The starting design was an antibody Fv directed at a YCII-related domain-containing protein from Tremellomycetes. It had no convincing modelled position on the target.

Target sequence: MPRFLCYCPDYPDSLEKRFSVRPQHLVAAKADLDSGVQSAQPPLCVHGVPFLPRIGTKQRDAVLPEGTPNIAGSFMIYRFDSIEECWARLKADVYWTAGVWDKERMEVEELIG

Starting design: VH: QVQLQHSGGGLEQPGGSLRISCAASGFTVSDYAMSWVRQAPGKGLQWVSTISYDGSSTHYADSVRGRFTVSRDTSKNMVYLQMNSLRVEDTALYYCVKQNFYLDFWGQGTLVTVSS VL: DIQMTQSPATLSVSPGETVTLSCRASQSVHKYFAWYRHKAGQAPMILVSGTFGRVSGAPARFSGSGYGTEFTLTITSLQSEDFAVYYCLQYLKYPSTFGQGTKVEVK

In silico complex, binder last:
């Protein structure tokens, strides 16, 4: 089953929205990480983490409420039979449907192996 | 429908202890920061304590630090405030509040009275 | 600690009037402020935040503005439920702090 790199940057000023819908995102993300356990198959999600704004950007230096993590987007590696199935999963994510991920900057690439 | 149901208020003596509780429904307490805010008779609102969404940190107003402990039970969807070494000045209506950056949804409050 | 100072302390007005309440922070809180309405016997209600403006579910007659240290809440065409106490909050730094309140009462 092919693996896909998923680069999902957030829209500017979407951090509060991200946190408001994060519970639904995490339910789906955990299901993908745990997929295949009962069927002795590799999980759909190989890896998933949020990423920082780049050093030197306005967002990296933004003033945030104390204790708030500064997140610029999501990074995942998924297993699917096709890139079309991978995009379908991304478009079903609450971060897509609620407008957290910047639909114009998302990228998906098939990995070697 | 988001709801915050209070319990555990009442009358205590100075130096005593009391635990107040907040039951959440319509959301999961481990997905949000949860805060306590109080209002003493004839006074304004005062933030008391916050527990972070992941439970990794707790924060307290200086007037309660070392005496009050905020905690949660995620399996029961409950938030608690353990109040020790109570003082007359702790007499207030205590609100449990769901927090997403700002204090977004408030319970009805529970009254704590500290009196000799 | 960041102090939030509200003015006026009390405002006597008639239904249907437009009012503006003020809040000042002792140091910059950027956009991280909020306004609440608190009616006696009810829980406080969020009206406005610096991040979103009027919060979803808040009546359209409420609007807020400000950045840094000076913030306002404007209520157009006061309704009976608007005779209450209003609080500003900063949530940039712990301890989070409220203003002392502005009471809006019927003339």
């Amino acid at each position: 089953m092919p693996r896909f790199l998923c680069y999902c940057p957030d829209y500017p000023d979407s951090l509060e929205k991200r946190f408001s819908v994060r519970p639904q995102h995490l339910v789906a993300a955990k299901a993908d990480l745990d997929s295949g356990v009962q069927s002795a198959q590799p999980p759909l999600c190989v890896h998933g983490v949020p990423f920082l704004p780049r050093i030197g950007t306005k967002q990296r230096d933004a003033v945030l409420p104390e204790g708030t993590p500064n997140i610029a987007g999501s990074f995942m590696i998924y297993r699917f039979d096709s890139i079309e199935e991978c995009w379908a999963r991304l478009k079903a994510d609450v971060y897509w449907t609620a407008g957290v991920w910047d639909k114009e900057r998302m990228e998906v690439e098939e990995l070697i192996g | 429908q988001v709801q915050l149901q209070h319990s555990g208020g009442g009358l205590e003596q100075p130096g005593g202890s009391l635990r107040i509780s907040c039951a959440a429904s319509g959301f999961t307490v481990s997905d949000y920061a949860m805060s306590w805010v109080r209002q003493a008779p004839g006074k304004g609102l005062q933030w008391v304590s916050t527990i972070s969404y992941d439970g990794s940190s707790t924060h307290y107003a200086d007037s309660v630090r070392g005496r009050f402990t905020v905690s949660r039970d995620t399996s029961k969807n409950m938030v608690y405030l353990q109040m020790n070494s109570l003082r007359v000045e702790d007499t207030a209506l205590y609100y449990c509040v769901k927090q997403n950056f700002y204090l977004d949804f408030w319970g009805q409050g529970t009254l704590v009275t500290v009196s000799s | 600690d960041i102090q939030m100072t509200q003015s006026p302390a009390t405002l006597s007005v008639s239904p249907g009037e437009t009012v503006t309440l003020s809040c000042r922070a002792s140091q910059s809180v950027h956009k991280y402020f909020a306004w609440y309405r608190h009616k006696a016997g009810q829980a406080p209600m969020i009206l406005v935040s610096g991040t979103f403006g009027r919060v979803s579910g808040a009546p359209a007659r409420f609007s807020g503005s400000g950045y840094g240290t000076e913030f306002t809440l404007t209520i157009t065409s006061l309704q009976s439920e608007d005779f209450a106490v209003y609080y500003c909050l900063q949530y940039l730094k712990y301890p989070s702090t409220f203003g002392q309140g502005t009471k809006v009462e019927v003339k």

None of these binders was made or assayed, so every structure and binding effect is a prediction. Binder residues carry a VH or VL label and are numbered sequentially along each chain. Each variant was built on, and compared with, the best design up to that point, called the baseline.

## VH F101W/VL Y91K

Swapping VH F101W/VL Y91K, in CDR-H3 and CDR-L3, lowered predicted affinity. One aromatic ring grew and another gave way to a positive charge, but neither design docked reliably, so no contact explained the decline.

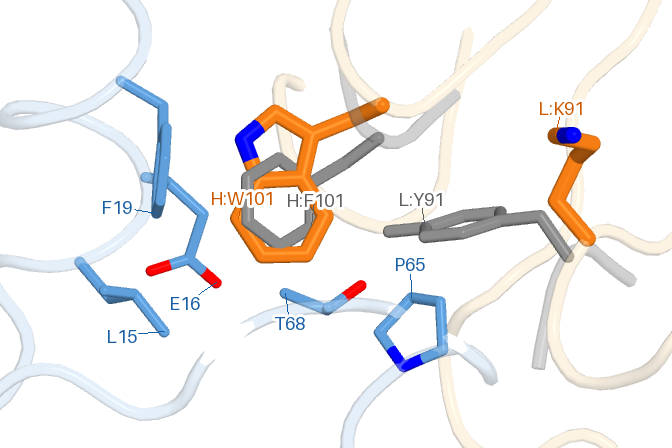
VH F101W/VL Y91K near target L15, E16, F19, P65 and T68, with old side chains in gray, new ones in orange and target residues in blue. Each close-up shows one of several predicted models, with close polar atoms joined by dashes; a bond that most other predictions lack is treated as absent in the text.

## VH Y102R

With VH Y102R in CDR-H3, computed binding went down. Arginine replaced a flat ring with a flexible, charged side chain, and the Fv remained without a settled position.

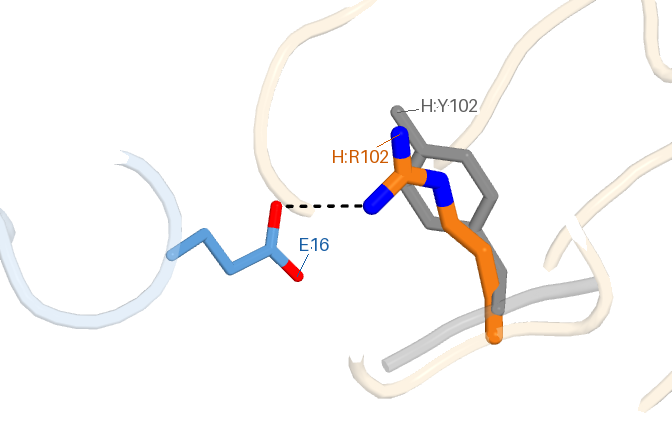
VH Y102R with target E16.

## VL Y32I

Predicted affinity was lower for VL Y32I in CDR-L1. Isoleucine kept hydrophobic character while giving up the ring and hydroxyl. The placement was too uncertain, before and after, to trace the loss to a contact.

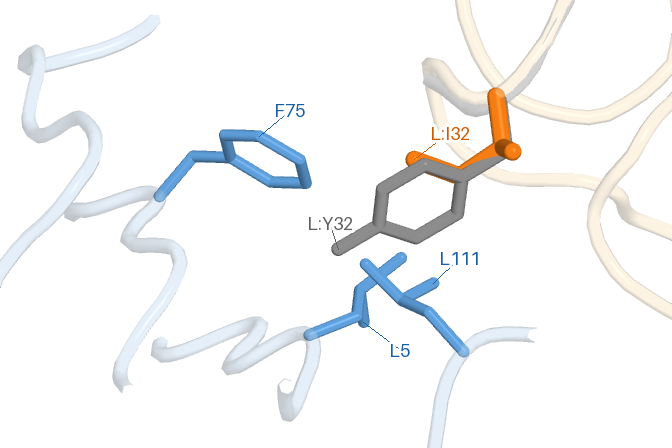
VL Y32I with target L5, F75 and L111, the old binder overlaid on the new pose.

## VH F101P/VL Y32P

The double swap VH F101P/VL Y32P reduced computed binding. Proline restricts the backbone and removes a hydrogen-bond donor, here in both CDR-H3 and CDR-L1. No dependable pose emerged, and the starting design remained the baseline.

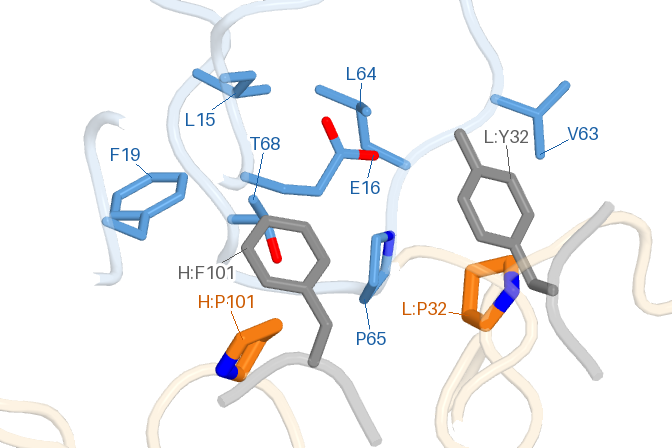
VH F101P/VL Y32P with target L15, E16, F19, V63, L64, P65 and T68.

## VH D31A

VH D31A, in CDR-H1, raised predicted affinity greatly and became the baseline. The Fv now had a well-defined position against a helical stretch and a loop of the target, with the backbone of VH A31 hydrogen-bonded to target R22.

That bond needed no particular side chain. Alanine may have helped by letting CDR-H1 approach closely without burying a charged group.

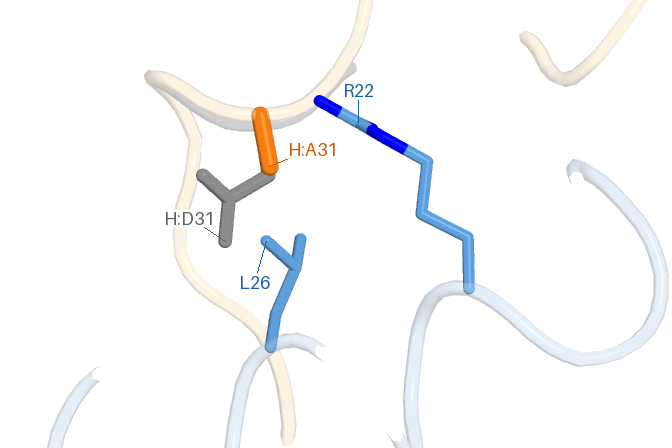
VH D31A with target R22 and L26, the old binder overlaid on the new pose.

## VH A31R

Computed binding fell sharply with VH A31R. The defined pose was lost, and with it the backbone bond to target R22. Arginine would bring bulk and a like charge close to R22. Since aspartate had also fared poorly, the position seemed to suit a small, neutral residue.

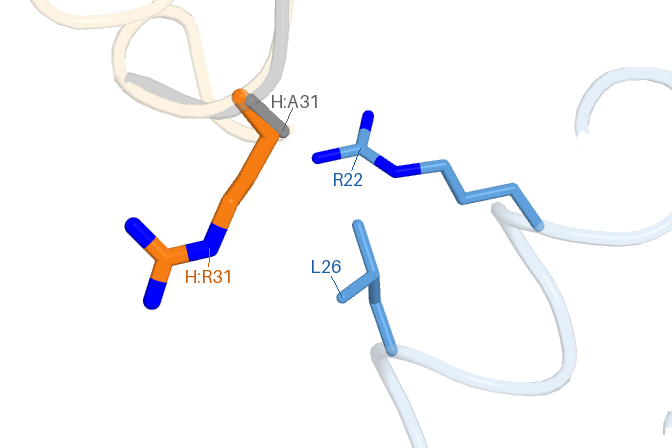
VH A31R with target R22 and L26, the variant overlaid on the earlier design's pose.

## VL L92V

The CDR-L3 swap VL L92V gave lower predicted affinity. Both leucine and valine made a backbone-to-backbone hydrogen bond with target E66, so the cost appeared to lie elsewhere.

VL K31 lost its salt bridge to target E16, and hydrogen bonds from VH A31 to R22 and from VL Y94 to the E66 backbone disappeared. New contacts from VH A31, Y32 and Y53 to the target's helical stretch evidently did not compensate.

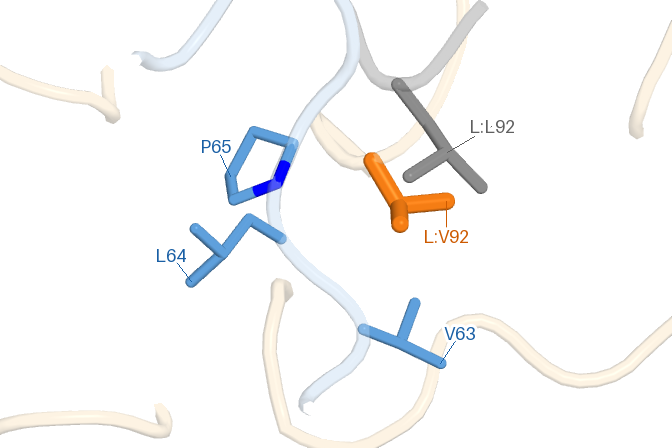
VL L92V with target V63, L64 and P65.

## VL Y32K/T51S

For VL Y32K/T51S, computed binding dropped steeply. In the baseline, VL Y32 lay against target V63, L64 and P65 and hydrogen-bonded to the V63 backbone, while VL T51 in CDR-L2 touched E16. The variant had no reliable pose. Lysine would poorly replace a ring on that hydrophobic loop, but serine also removed a methyl group, and the two effects could not be separated.

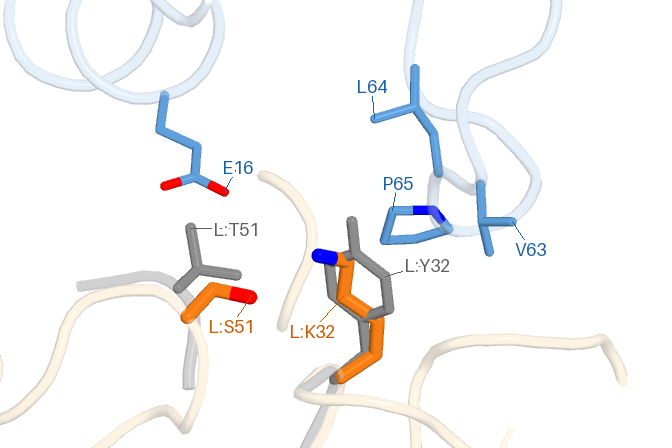
VL Y32K/T51S with target E16, V63, L64 and P65, the variant overlaid on the earlier design's pose.

## VH A31S/F101K

Predicted affinity was much lower with VH A31S/F101K. VH A31 had bonded to target R22, and VH F101 had nestled among L15, E16, F19, P65 and T68. After the swaps, the Fv no longer docked convincingly. A charge in that largely nonpolar patch was a plausible cause, though the serine may have contributed.

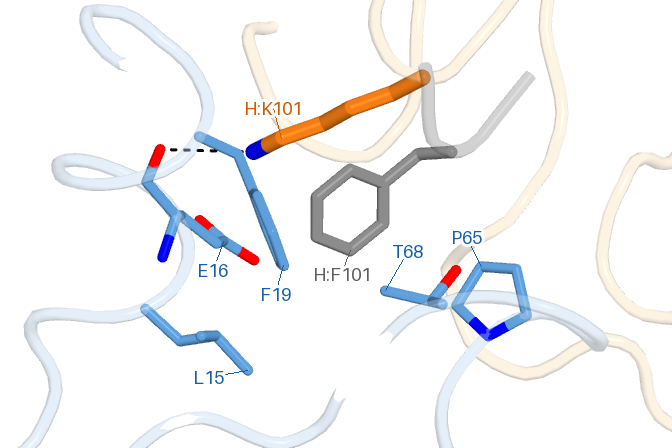
VH F101K with target L15, E16, F19, P65 and T68.

## VL K31N

VL K31N, in CDR-L1, sent computed binding far down. Lysine had formed a salt bridge with target E16, whereas the shorter, neutral asparagine held no lasting contact. The bonds from VH A31 to R22 and VL Y94 to the E66 backbone also went, despite some added packing nearby. The result suggested that the charge pair helped anchor the Fv.

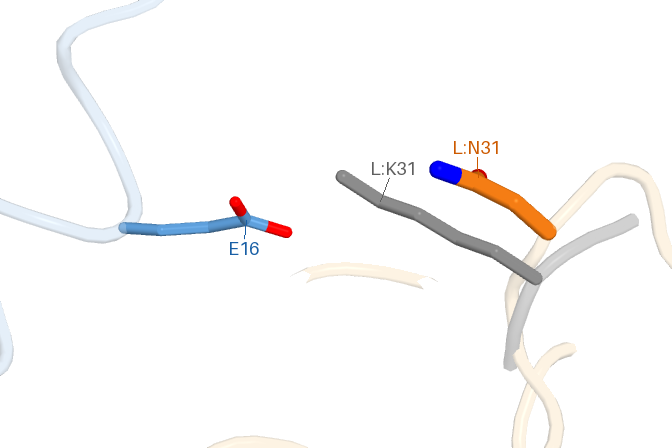
VL K31N with target E16.

## VH Y32S

VH Y32S left predicted affinity about the same, and the baseline was kept. The CDR-H1 tyrosine had rested on target P23, which serine only grazed, and VL Y94 lost its bond to the E66 backbone. New packing by VH A31 on P23 and L26, and by VH Y53 on R22, may have offset those losses.

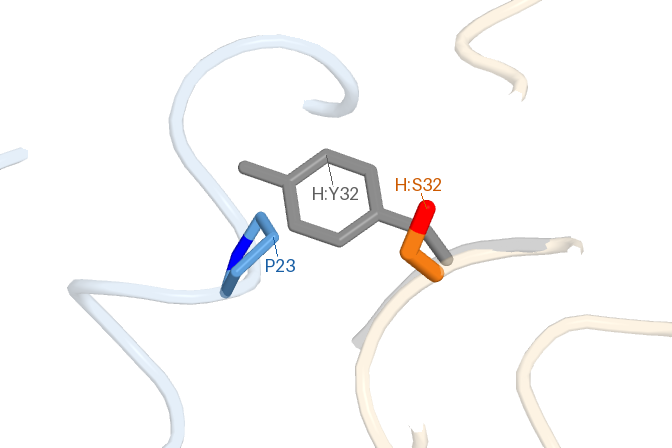
VH Y32S with target P23, the old binder overlaid on the new pose.

## VL K31M

Computed binding went down heavily with VL K31M. The salt bridge to target E16 was gone, and the pose became uncertain. Methionine has much of lysine's reach without its charge, so this result and the asparagine variant both pointed to the positive charge as the important feature.

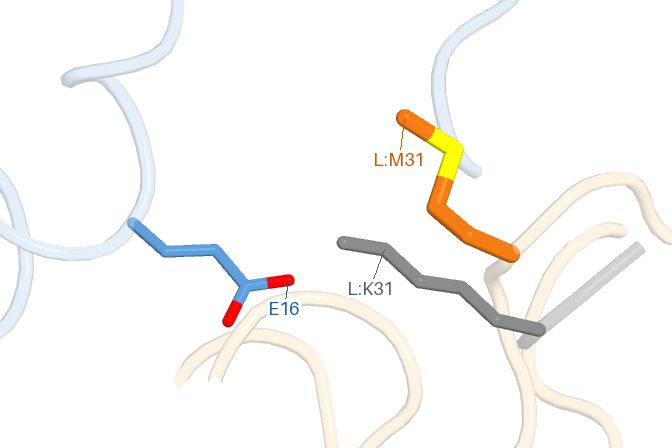
VL K31M with target E16.

## VH F101L

With VH F101L, predicted affinity was higher, and the variant became the baseline. Phenylalanine had touched target L15, E16, F19, P65 and T68, while leucine kept only F19 and T68. A smaller hydrophobic side chain may have fitted more comfortably.

VH A31 traded its bond to R22 for packing on P23, VH Y53 packed against R22, and VL Y94 lost its bond to the E66 backbone. The same shifts had appeared in weaker variants, so they did not explain the gain.

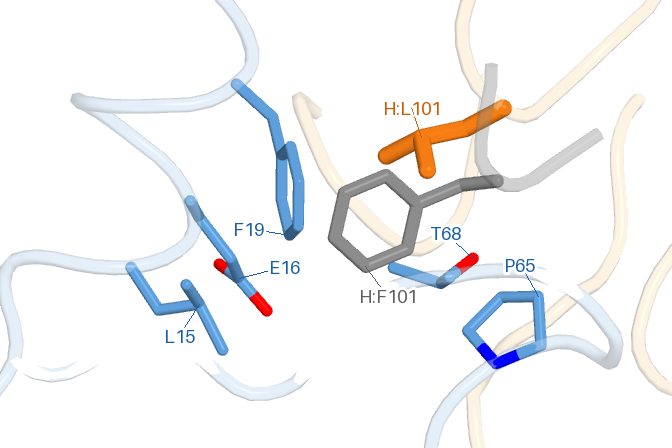
VH F101L with target L15, E16, F19, P65 and T68.

## VH Y53E/VL V55A

Computed binding went up for VH Y53E/VL V55A, which was carried forward as the baseline. In CDR-H2, VH Y53 had hydrogen-bonded to target R22 and leaned on R22 and L26. Glutamate replaced these contacts with a salt bridge to R22.

VL position 55, in CDR-L2, made no sustained contact either way, although nearby VL F52 gained packing on F19. The new charge pair was the more obvious explanation, but neither swap was tried alone.

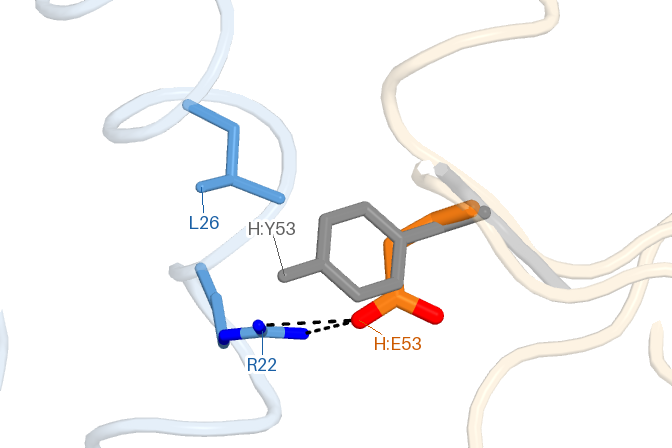
VH Y53E with target R22 and L26.

## VL K93Y

VL K93Y, in CDR-L3, lowered predicted affinity by a wide margin. The lysine had only brushed target E66, yet with tyrosine the Fv lost its defined pose. So slight a contact did not account for the drop, though lost attraction to E66 or crowding by the ring were possibilities.

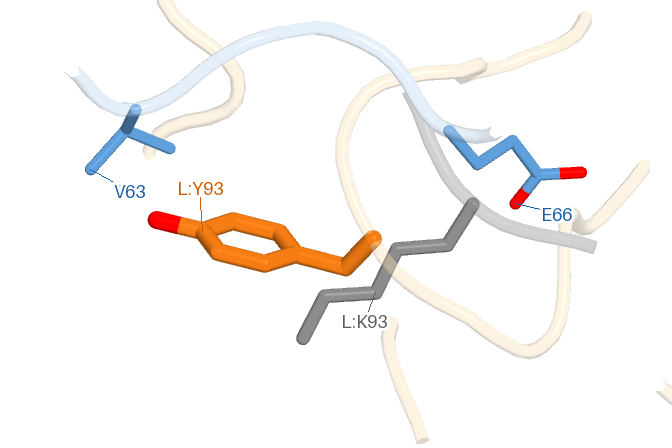
VL K93Y with target V63 and E66.

## The best design and what the target favors

The best design combined VH D31A/Y53E/F101L with VL V55A. Its predicted affinity was far higher than at the start, and its modelled interface was well defined.

Final design: VH: QVQLQHSGGGLEQPGGSLRISCAASGFTVSAYAMSWVRQAPGKGLQWVSTISEDGSSTHYADSVRGRFTVSRDTSKNMVYLQMNSLRVEDTALYYCVKQNLYLDFWGQGTLVTVSS VL: DIQMTQSPATLSVSPGETVTLSCRASQSVHKYFAWYRHKAGQAPMILVSGTFGRASGAPARFSGSGYGTEFTLTITSLQSEDFAVYYCLQYLKYPSTFGQGTKVEVK

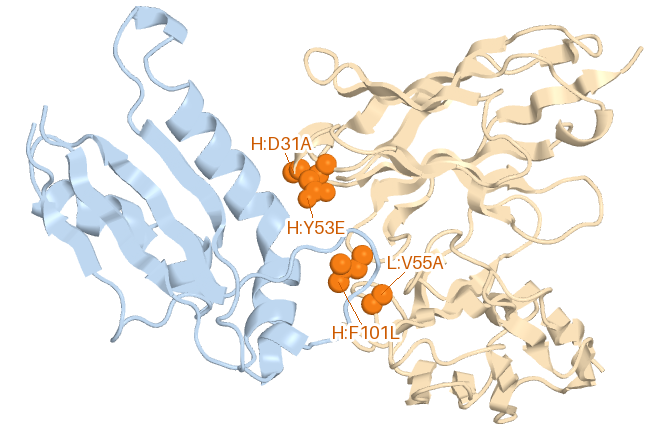
The final complex, with the target in pale blue, the binder in pale orange and side chains that differ from the start as orange spheres.

On the target's helical stretch, the predictions favored complementary charges: VL K31 opposite E16 and, less certainly, VH E53 opposite R22. They also favored a small, neutral residue at VH 31 beside P23, and leucine over phenylalanine at VH 101 against F19 and T68. VH N100 bonded to the F19 backbone and VL F52 covered F19 and S20, though neither was varied.

On the target's loop, the modelled interface relied on rings and backbone hydrogen bonds. VL H30, Y32 and Y91 together covered V63 to P65, while the backbones of VL L92 and Y94 bonded to E66. The ring at VH 32, by contrast, appeared dispensable.

The predictions argued against neutralizing VL K31, placing either charge at VH 31, shortening VL L92 to valine or replacing VL K93 with tyrosine. Lysine at VH 101 or VL 32 also looked unfavorable, although each was seen only alongside another swap.